# Reshaping a minibinder against a cupin barrel protein

The target is the Cupin 2 conserved barrel domain protein from Aminomonas paucivorans.

Target sequence: MEDREPVVKRLKDLRCFTAPDGSHLAEVLHPHREELPGDGAFSLSWASVPPGGATLPHLLEGRTETYWYLEGSGAMTVGESRISVEAGTAVLVPPGTVQWVENPGPGTLAFLCLVSPPWTEESDRRA

Starting binder: QRFRIVPFPADSEGRARVYRERAEMLRREIAENPGMSGEERRGIEEAIRALERFIREEEAKLQ

Computed backbone of the complex, before any changes:
């Protein structure tokens, strides 16, 4: 096993889940789901919210989640704060803080989510 | 599914309705889960306060 080789991921090659509720998610890097070099300190996913959509409120216990917006614009609520977001916006969500995203626009709102420690289903609490 | 997507209405009446539904759902989560951690409960209470403010803002636009 050659830890010196880069791990390369391309979104078009990843399996994306489209649920009946219209969500679009791809796991890009997850140290619990594949062998990755490094210290296993985080997971990375890609997600999108369709036009006229919003995510339901949720929080992560014991994890910091950082959003990096790639495409589109909209609003994000973190705790009691509502934030305008657009491509090039970073939002750090502290552990235990409820969050959700709203896409009122006509285009797709897409973003990366970096979660440290790595995201687990047990950590994700739907508020 | 990590992110659950729901409709976000384009009009203030619709947005106020959705925000009310979300606040009620969150209140029910607290009531139905007495063993909920303090961290989770605090987070949910913050969200309810935000939703209540957003409802008032949307309703003000209807006046």
């Amino acid at each position: 096993m050659e830890d010196r080789e880069p791990v390369v991921k391309r979104l078009k090659d990843l399996r994306c889940f489209t649920a009946p509720d219209g969500s679009h998610l791809a796991e890009v890097l997850h140290p619990h789901r594949e062998e990755l070099p490094g210290d296993g300190a985080f997971s990375l996913s890609w997600a999108s919210v369709p036009p006229g959509g919003a995510t339901l409120p949720h929080l992560l216990e014991g994890r910091t989640e950082t959003y990096w917006y790639l495409e589109g614009s909209g609003a994000m609520t973190v705790g009691e704060s509502r934030i305008s977001v657009e491509a090039g916006t970073a939002v750090l969500v502290p552990p235990g803080t409820v969050q959700w995203v709203e896409n009122p626009g006509p285009g797709t709102l897409a973003f990366l989510c970096l979660v440290s420690p790595p995201w687990t289903e047990e950590s994700d609490r739907r508020a | 599914q990590r992110f659950r997507i729901v409709p976000f209405p384009a009009d203030s009446e619709g947005r106020a309705r959705v925000y009310r539904e979300r606040a009620e759902m969150l209140r029910r989560e607290i009531a139905e889960n007495p063993g909920m951690s303090g961290e989770e409960r605090r987070g949910i209470e913050e969200a309810i306060r935000a939703l209540e403010r957003f409802i008032r803002e949307e309703e003000a636009k209807l006046q």

All structures and outcomes here are computed predictions, and none has been checked at the bench.

## 1. Phe54Tyr

Phe54, on the binder's second helix, lay against target Thr77, Arg82 and Trp100. With tyrosine there the modelled interface improved, and this variant became the incumbent, the design to beat. The ring stayed against Arg82 and Trp100 while gaining a hydrogen bond to Thr77, probably because the added hydroxyl suited this partly polar patch.

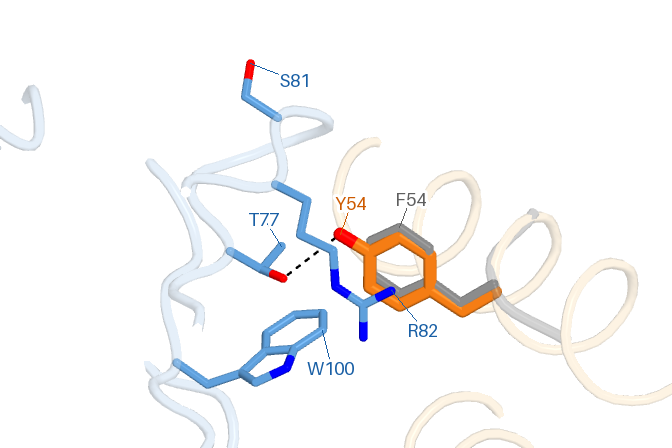
Phe54Tyr beside target Thr77, Arg82 and Trp100, with the old side chain gray, the new one orange and target residues blue. The close-ups each come from a single predicted structure, whose polar contacts are dashed; some don't hold up in repeat predictions, and the text doesn't count them.

## 2. Leu51Ser

On the same helix, Leu51 rested on target Trp100. The serine variant ranked lower and was dropped. Serine hardly reached the indole, and binder Ala47 lost contact with it too, suggesting that the tryptophan needed a larger, nonpolar partner.

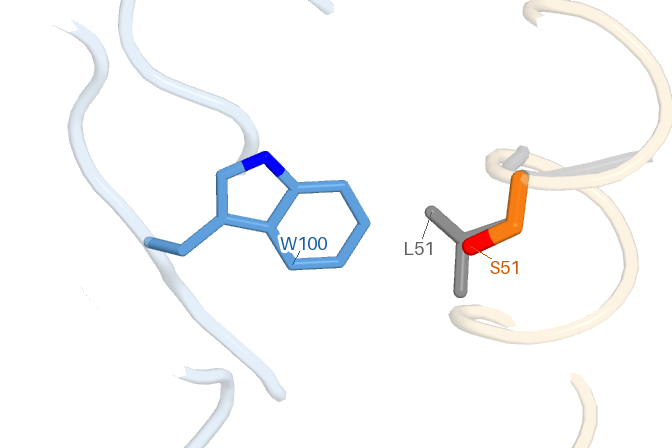
Leu51Ser beside target Trp100.

## 3. Phe8Ile and Leu51His

The binder's loop residue Phe8 made a backbone hydrogen bond to target Gly52 and covered Gly53, Ala54, Glu102 and Pro104; Leu51 met target Trp100. Swapping both made the modelled interface deteriorate. The new residues kept those contacts, but binder Tyr19 and Arg22 lost interactions with Glu102, and binder Ala47 left Trp100. Neither swap could be blamed alone.

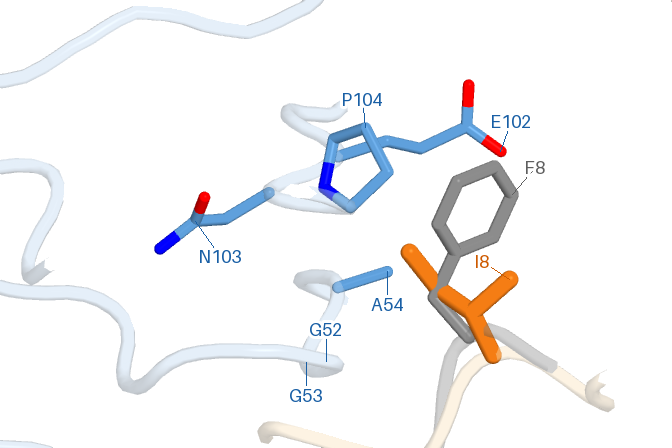
Phe8Ile among target Gly52, Ala54, Glu102 and Pro104.

## 4. Glu39Met

Glu39, early in the binder's second helix, touched target Gly96. Methionine left the ranking essentially unchanged and was not kept. It only grazed Gly96, so that contact apparently contributed little.

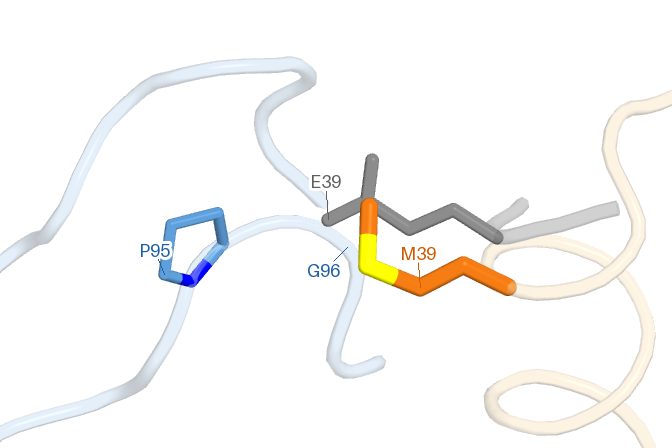
Glu39Met near target Pro95 and Gly96.

## 5. Gln1Met and Arg22Gln

The binder's terminal Gln1 brushed target Ala19 and Arg126, while Arg22, on the first helix, touched target Pro57 and formed a salt bridge with Glu102. The pair of swaps made no appreciable difference, and the incumbent stayed. Met1 found no stable partner, and Gln22 kept only Pro57, hinting that the salt bridge was dispensable.

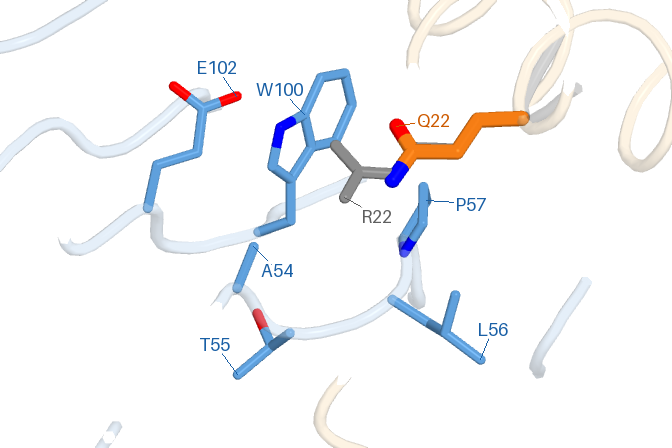
Arg22Gln near target Pro57, Trp100 and Glu102.

## 6. Ala50Phe

Ala50, on the binder's second helix, lightly touched target Thr77, Gly79 and Glu80. Phenylalanine was expected to hurt badly and was rejected. The ring engaged those residues and Trp100, but contacts slipped elsewhere: binder Phe3 with target Leu25, binder Tyr19 with target Glu102, and binder Arg49 with target Glu80. Too much bulk here probably shifted the binder.

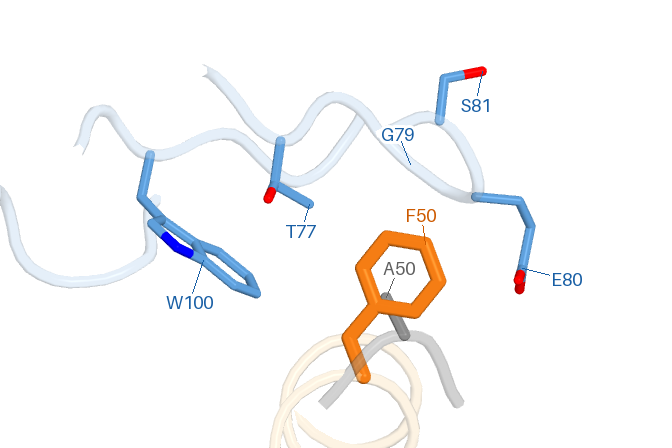
Ala50Phe beside target Thr77, Gly79, Glu80 and Trp100.

## 7. Phe3Arg and Ala47Arg

The binder's Phe3, in its opening loop, sat among target Leu25, Ala47, Thr55, His58, Phe111 and Cys113. The binder's own Ala47, on the second helix, met target Val98 and Trp100. With arginine at both positions the design ranked far lower and could no longer be placed reliably on the target. Long, charged side chains plausibly clashed with these largely nonpolar sites, though their separate effects were unresolved.

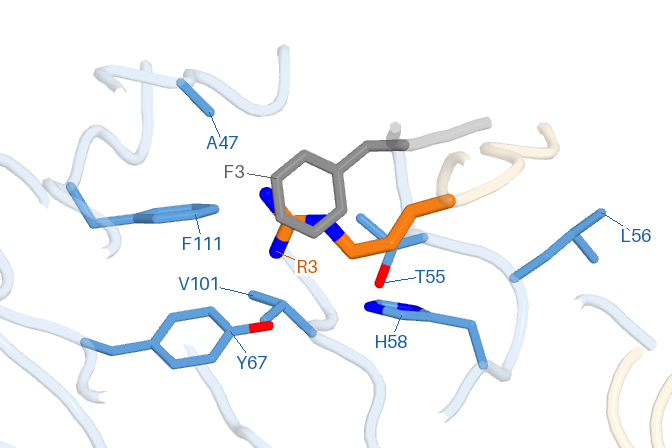
Phe3Arg, overlaid on the incumbent's pose, among target Ala47, Thr55, His58 and Phe111.

## 8. Phe8Leu and Glu40Asp

Binder Phe8 covered the target patch around Gly53 and Pro104. Glu40, on the second helix, touched target Leu59 and paired with Arg125, close to the like-charged Glu61. The variant ranked level with the incumbent and was set aside. Leu8 kept the Gly52 hydrogen bond and still reached Gly53, Glu102 and Pro104, so an aromatic ring seemed optional. The shorter Asp40 lost Leu59 and Arg125 without evident net cost.

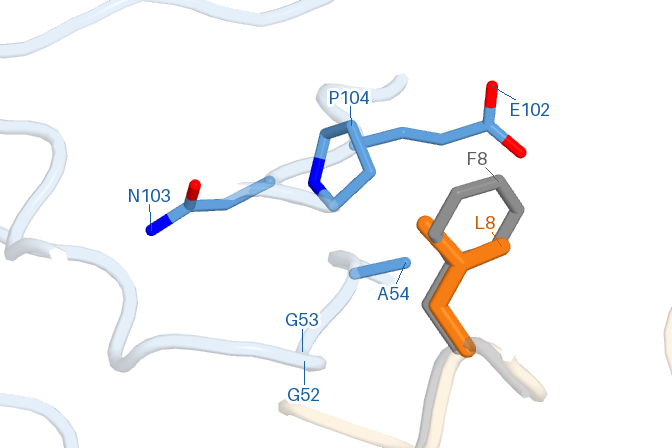
Phe8Leu among target Gly52, Gly53, Glu102 and Pro104.

## 9. Val6Ile and Glu46Asp

Val6, in the binder's strand, made a backbone hydrogen bond to target Ala54 and touched Leu56; Glu46, on the second helix, lay against target Gly79 and Glu80. These conservative swaps had no clear effect and were not retained. Ile6 reproduced valine's contacts, while Asp46 lost Gly79 and still faced Glu80 with a like charge.

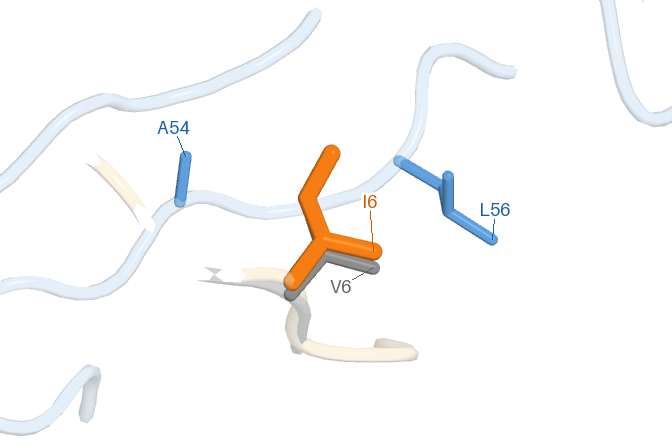
Val6Ile beside target Ala54 and Leu56.

## 10. Glu39Arg

Binder Glu39, which touched target Gly96, now had its charge reversed. The modelled interface neither improved nor deteriorated, so glutamate stayed. Arg39 formed a salt bridge with target Glu61, but such a pair, if exposed to water, may earn little.

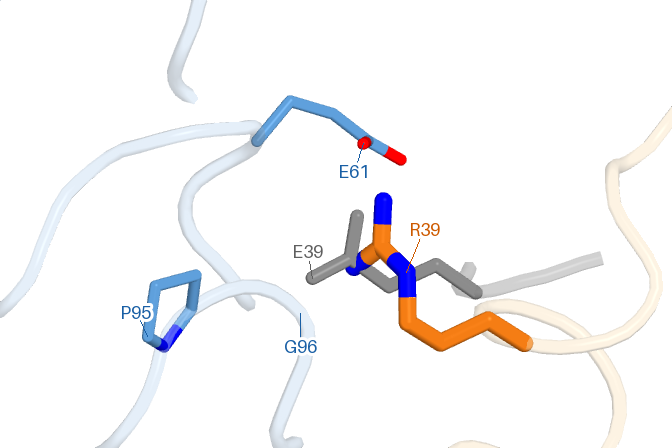
Glu39Arg near target Glu61, Pro95 and Gly96.

## 11. Arg2Leu

Arg2, in the binder's opening loop, touched target Leu25 and Trp119, hydrogen-bonded to Ser45 and formed a salt bridge with Glu65. Leucine ranked about the same and was not adopted. It made only glancing contacts, but binder Gln1 took over Leu25 and Ser45 and hydrogen-bonded to target Glu27, which may have compensated.

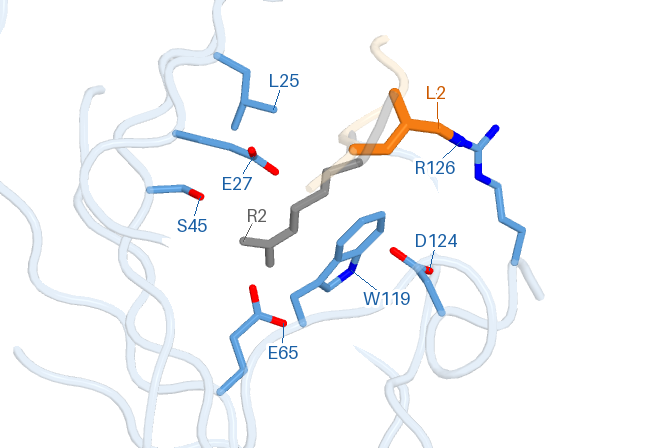
Arg2Leu near target Leu25, Ser45, Glu65 and Trp119.

## 12. Glu46Gln and Ala47Val

On the binder's second helix, Glu46 met target Gly79 and Glu80, and Ala47 met target Val98 and Trp100. The modelled interface deteriorated sharply with these swaps. Gln46 removed the charge repulsion but lost Gly79, while Val47 added target Pro57 to alanine's contacts. Crowding at position 47 would fit the earlier arginine result, although neither variant isolated that position.

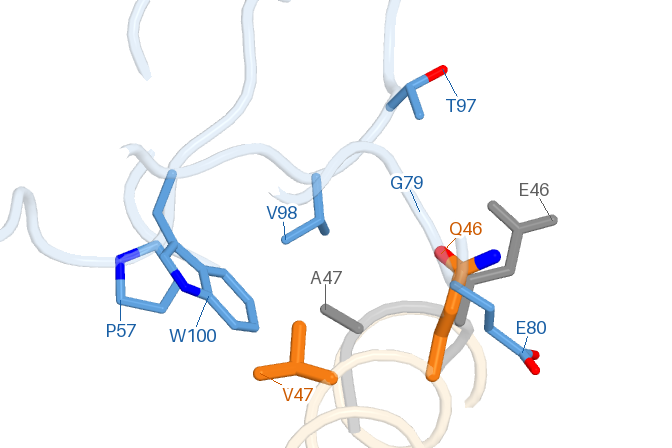
Ala47Val and Glu46Gln near target Pro57, Glu80, Val98 and Trp100.

## 13. Phe8Met

Binder Phe8, which spanned target Gly53, Ala54, Glu102 and Pro104, was next swapped alone. Methionine was expected to hurt, and the incumbent stood. The backbone hydrogen bond to Gly52 survived, but otherwise only Ala54 remained in contact. The flexible chain apparently covered this patch less well than phenylalanine or leucine.

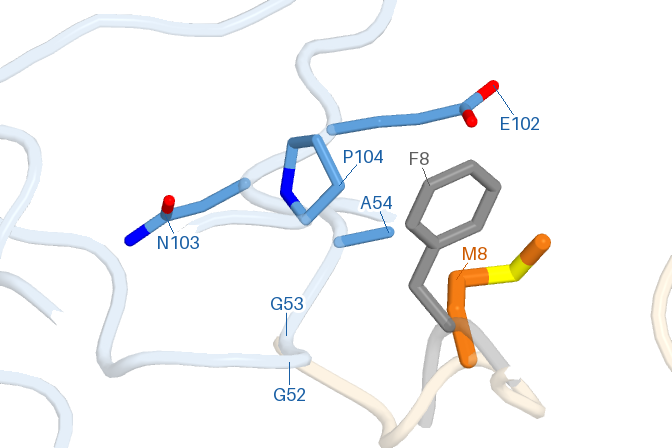
Phe8Met near target Gly52, Ala54, Glu102 and Pro104.

## 14. Phe3Trp and Arg4Tyr

Binder Phe3 filled the pocket around target Phe111, and Arg4, in the strand, lay against target Leu56 with a backbone hydrogen bond to it. The ranking held steady, and neither swap was carried forward. Trp3 lost His58 and Cys113 but kept the other pocket contacts, and Tyr4 preserved both Leu56 interactions. The pocket seemed able to accept another aromatic.

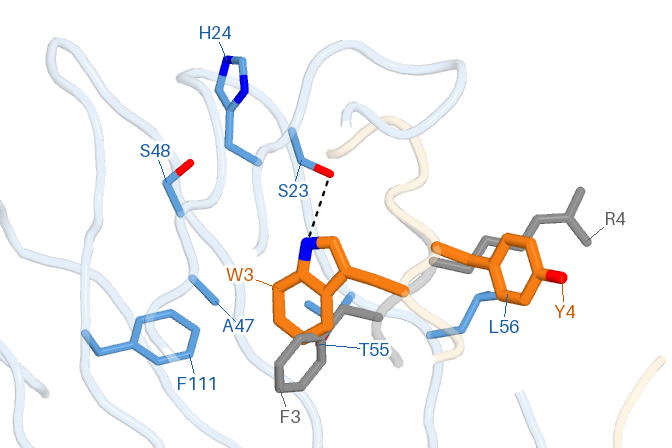
Phe3Trp and Arg4Tyr near target Ala47, Thr55, Leu56 and Phe111.

## 15. Phe3Ala

The same binder phenylalanine, surrounded by target residues including Leu25, His58 and Phe111, was trimmed to alanine. This variant ranked lower. Ala3 merely skimmed target Ser23, and binder Arg2 lost its hydrogen bond to target Ser45. The emptied pocket was the likely cost.

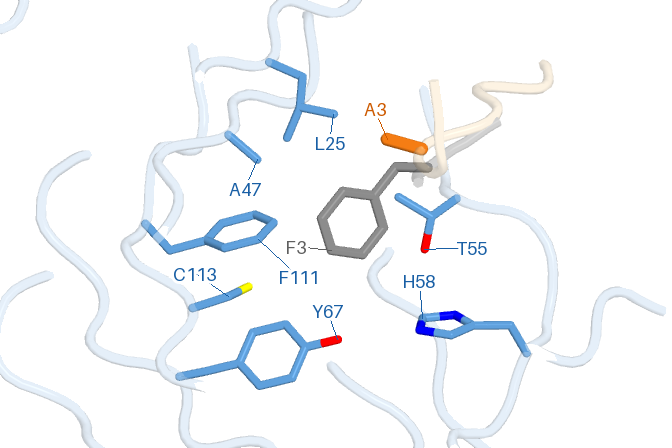
Phe3Ala among target Leu25, His58, Phe111 and Cys113.

## 16. Arg22Met and Gly43Ala

Binder Arg22 touched target Pro57 and paired with Glu102, while Gly43, on the second helix, grazed target Gly96 and Val98. Together the swaps were expected to help, and this variant became the incumbent. Met22 gave up the salt bridge but lay against both Pro57 and Trp100, and binder Glu29 gained target Ala127. Ala43 remained a light contact. Better nonpolar packing at 22, a helix steadied by alanine at 43, or both could explain the gain.

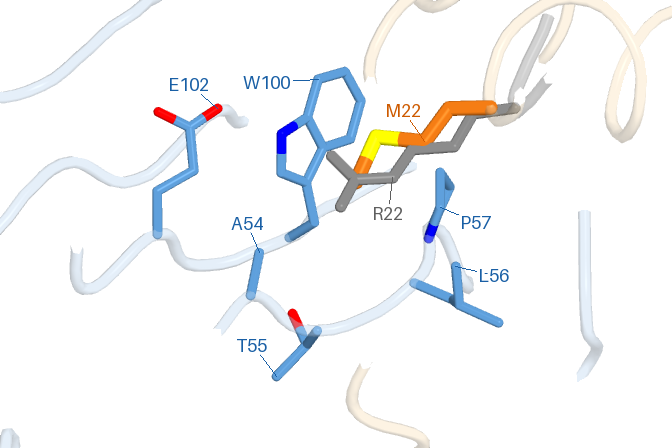
Arg22Met near target Pro57, Trp100 and Glu102.

## 17. Arg4Leu and Glu57Gly

In the new incumbent, binder Arg4 touched target Leu56 and the like-charged Arg126, and Glu57, on the second helix, formed a salt bridge with target Arg82. The doubly swapped design ranked lower and was discarded. Leu4 kept its contacts and backbone hydrogen bond without the repulsion, whereas Gly57 lost hold of the target. That loss and glycine's tendency to loosen helices were plausible causes, but were not tested separately.

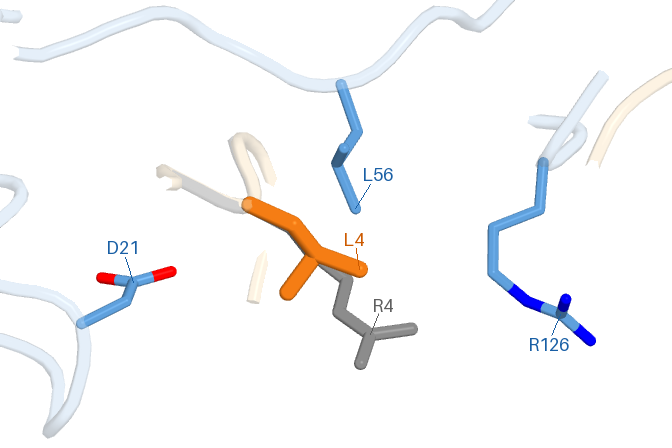
Arg4Leu near target Asp21, Leu56 and Arg126.

## What the target wants from a binder

The best design was variant 16, carrying Phe54Tyr, Arg22Met and Gly43Ala. It ranked far higher than the start, with a confidently modelled interface.

Final binder: QRFRIVPFPADSEGRARVYREMAEMLRREIAENPGMSGEERRAIEEAIRALERYIREEEAKLQ

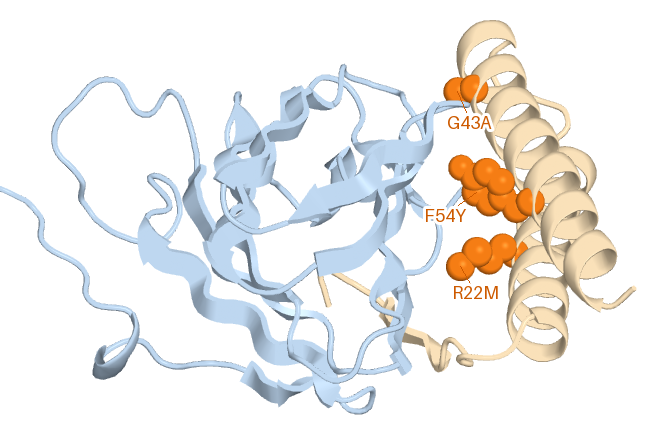
The whole final complex, with the target pale blue, the binder pale orange and side chains that differ from the start as orange spheres.

The predictions favored a binder whose residues 4, 6 and 8 made backbone hydrogen bonds to target Leu56, Ala54 and Gly52. They favored an aromatic at binder position 3, filling the pocket by target Phe111, and a hydrophobic side chain at 8 that reached target Glu102 and Pro104, with phenylalanine or leucine preferred to methionine.

Around target Trp100, the preferred binder residues were Leu51, a Tyr54 hydrogen-bonded to target Thr77, and Met22, the last supported only together with Ala43. Binder Glu57 looked worth keeping for target Arg82, whereas salt bridges from binder positions 2, 22, 39 and 40 appeared optional.

The models argued against emptying the Phe3 pocket, shrinking Leu51 or putting a bulky ring at binder position 50. On the weaker evidence of paired swaps, they also disfavored charge at position 3 and anything larger than alanine at 47.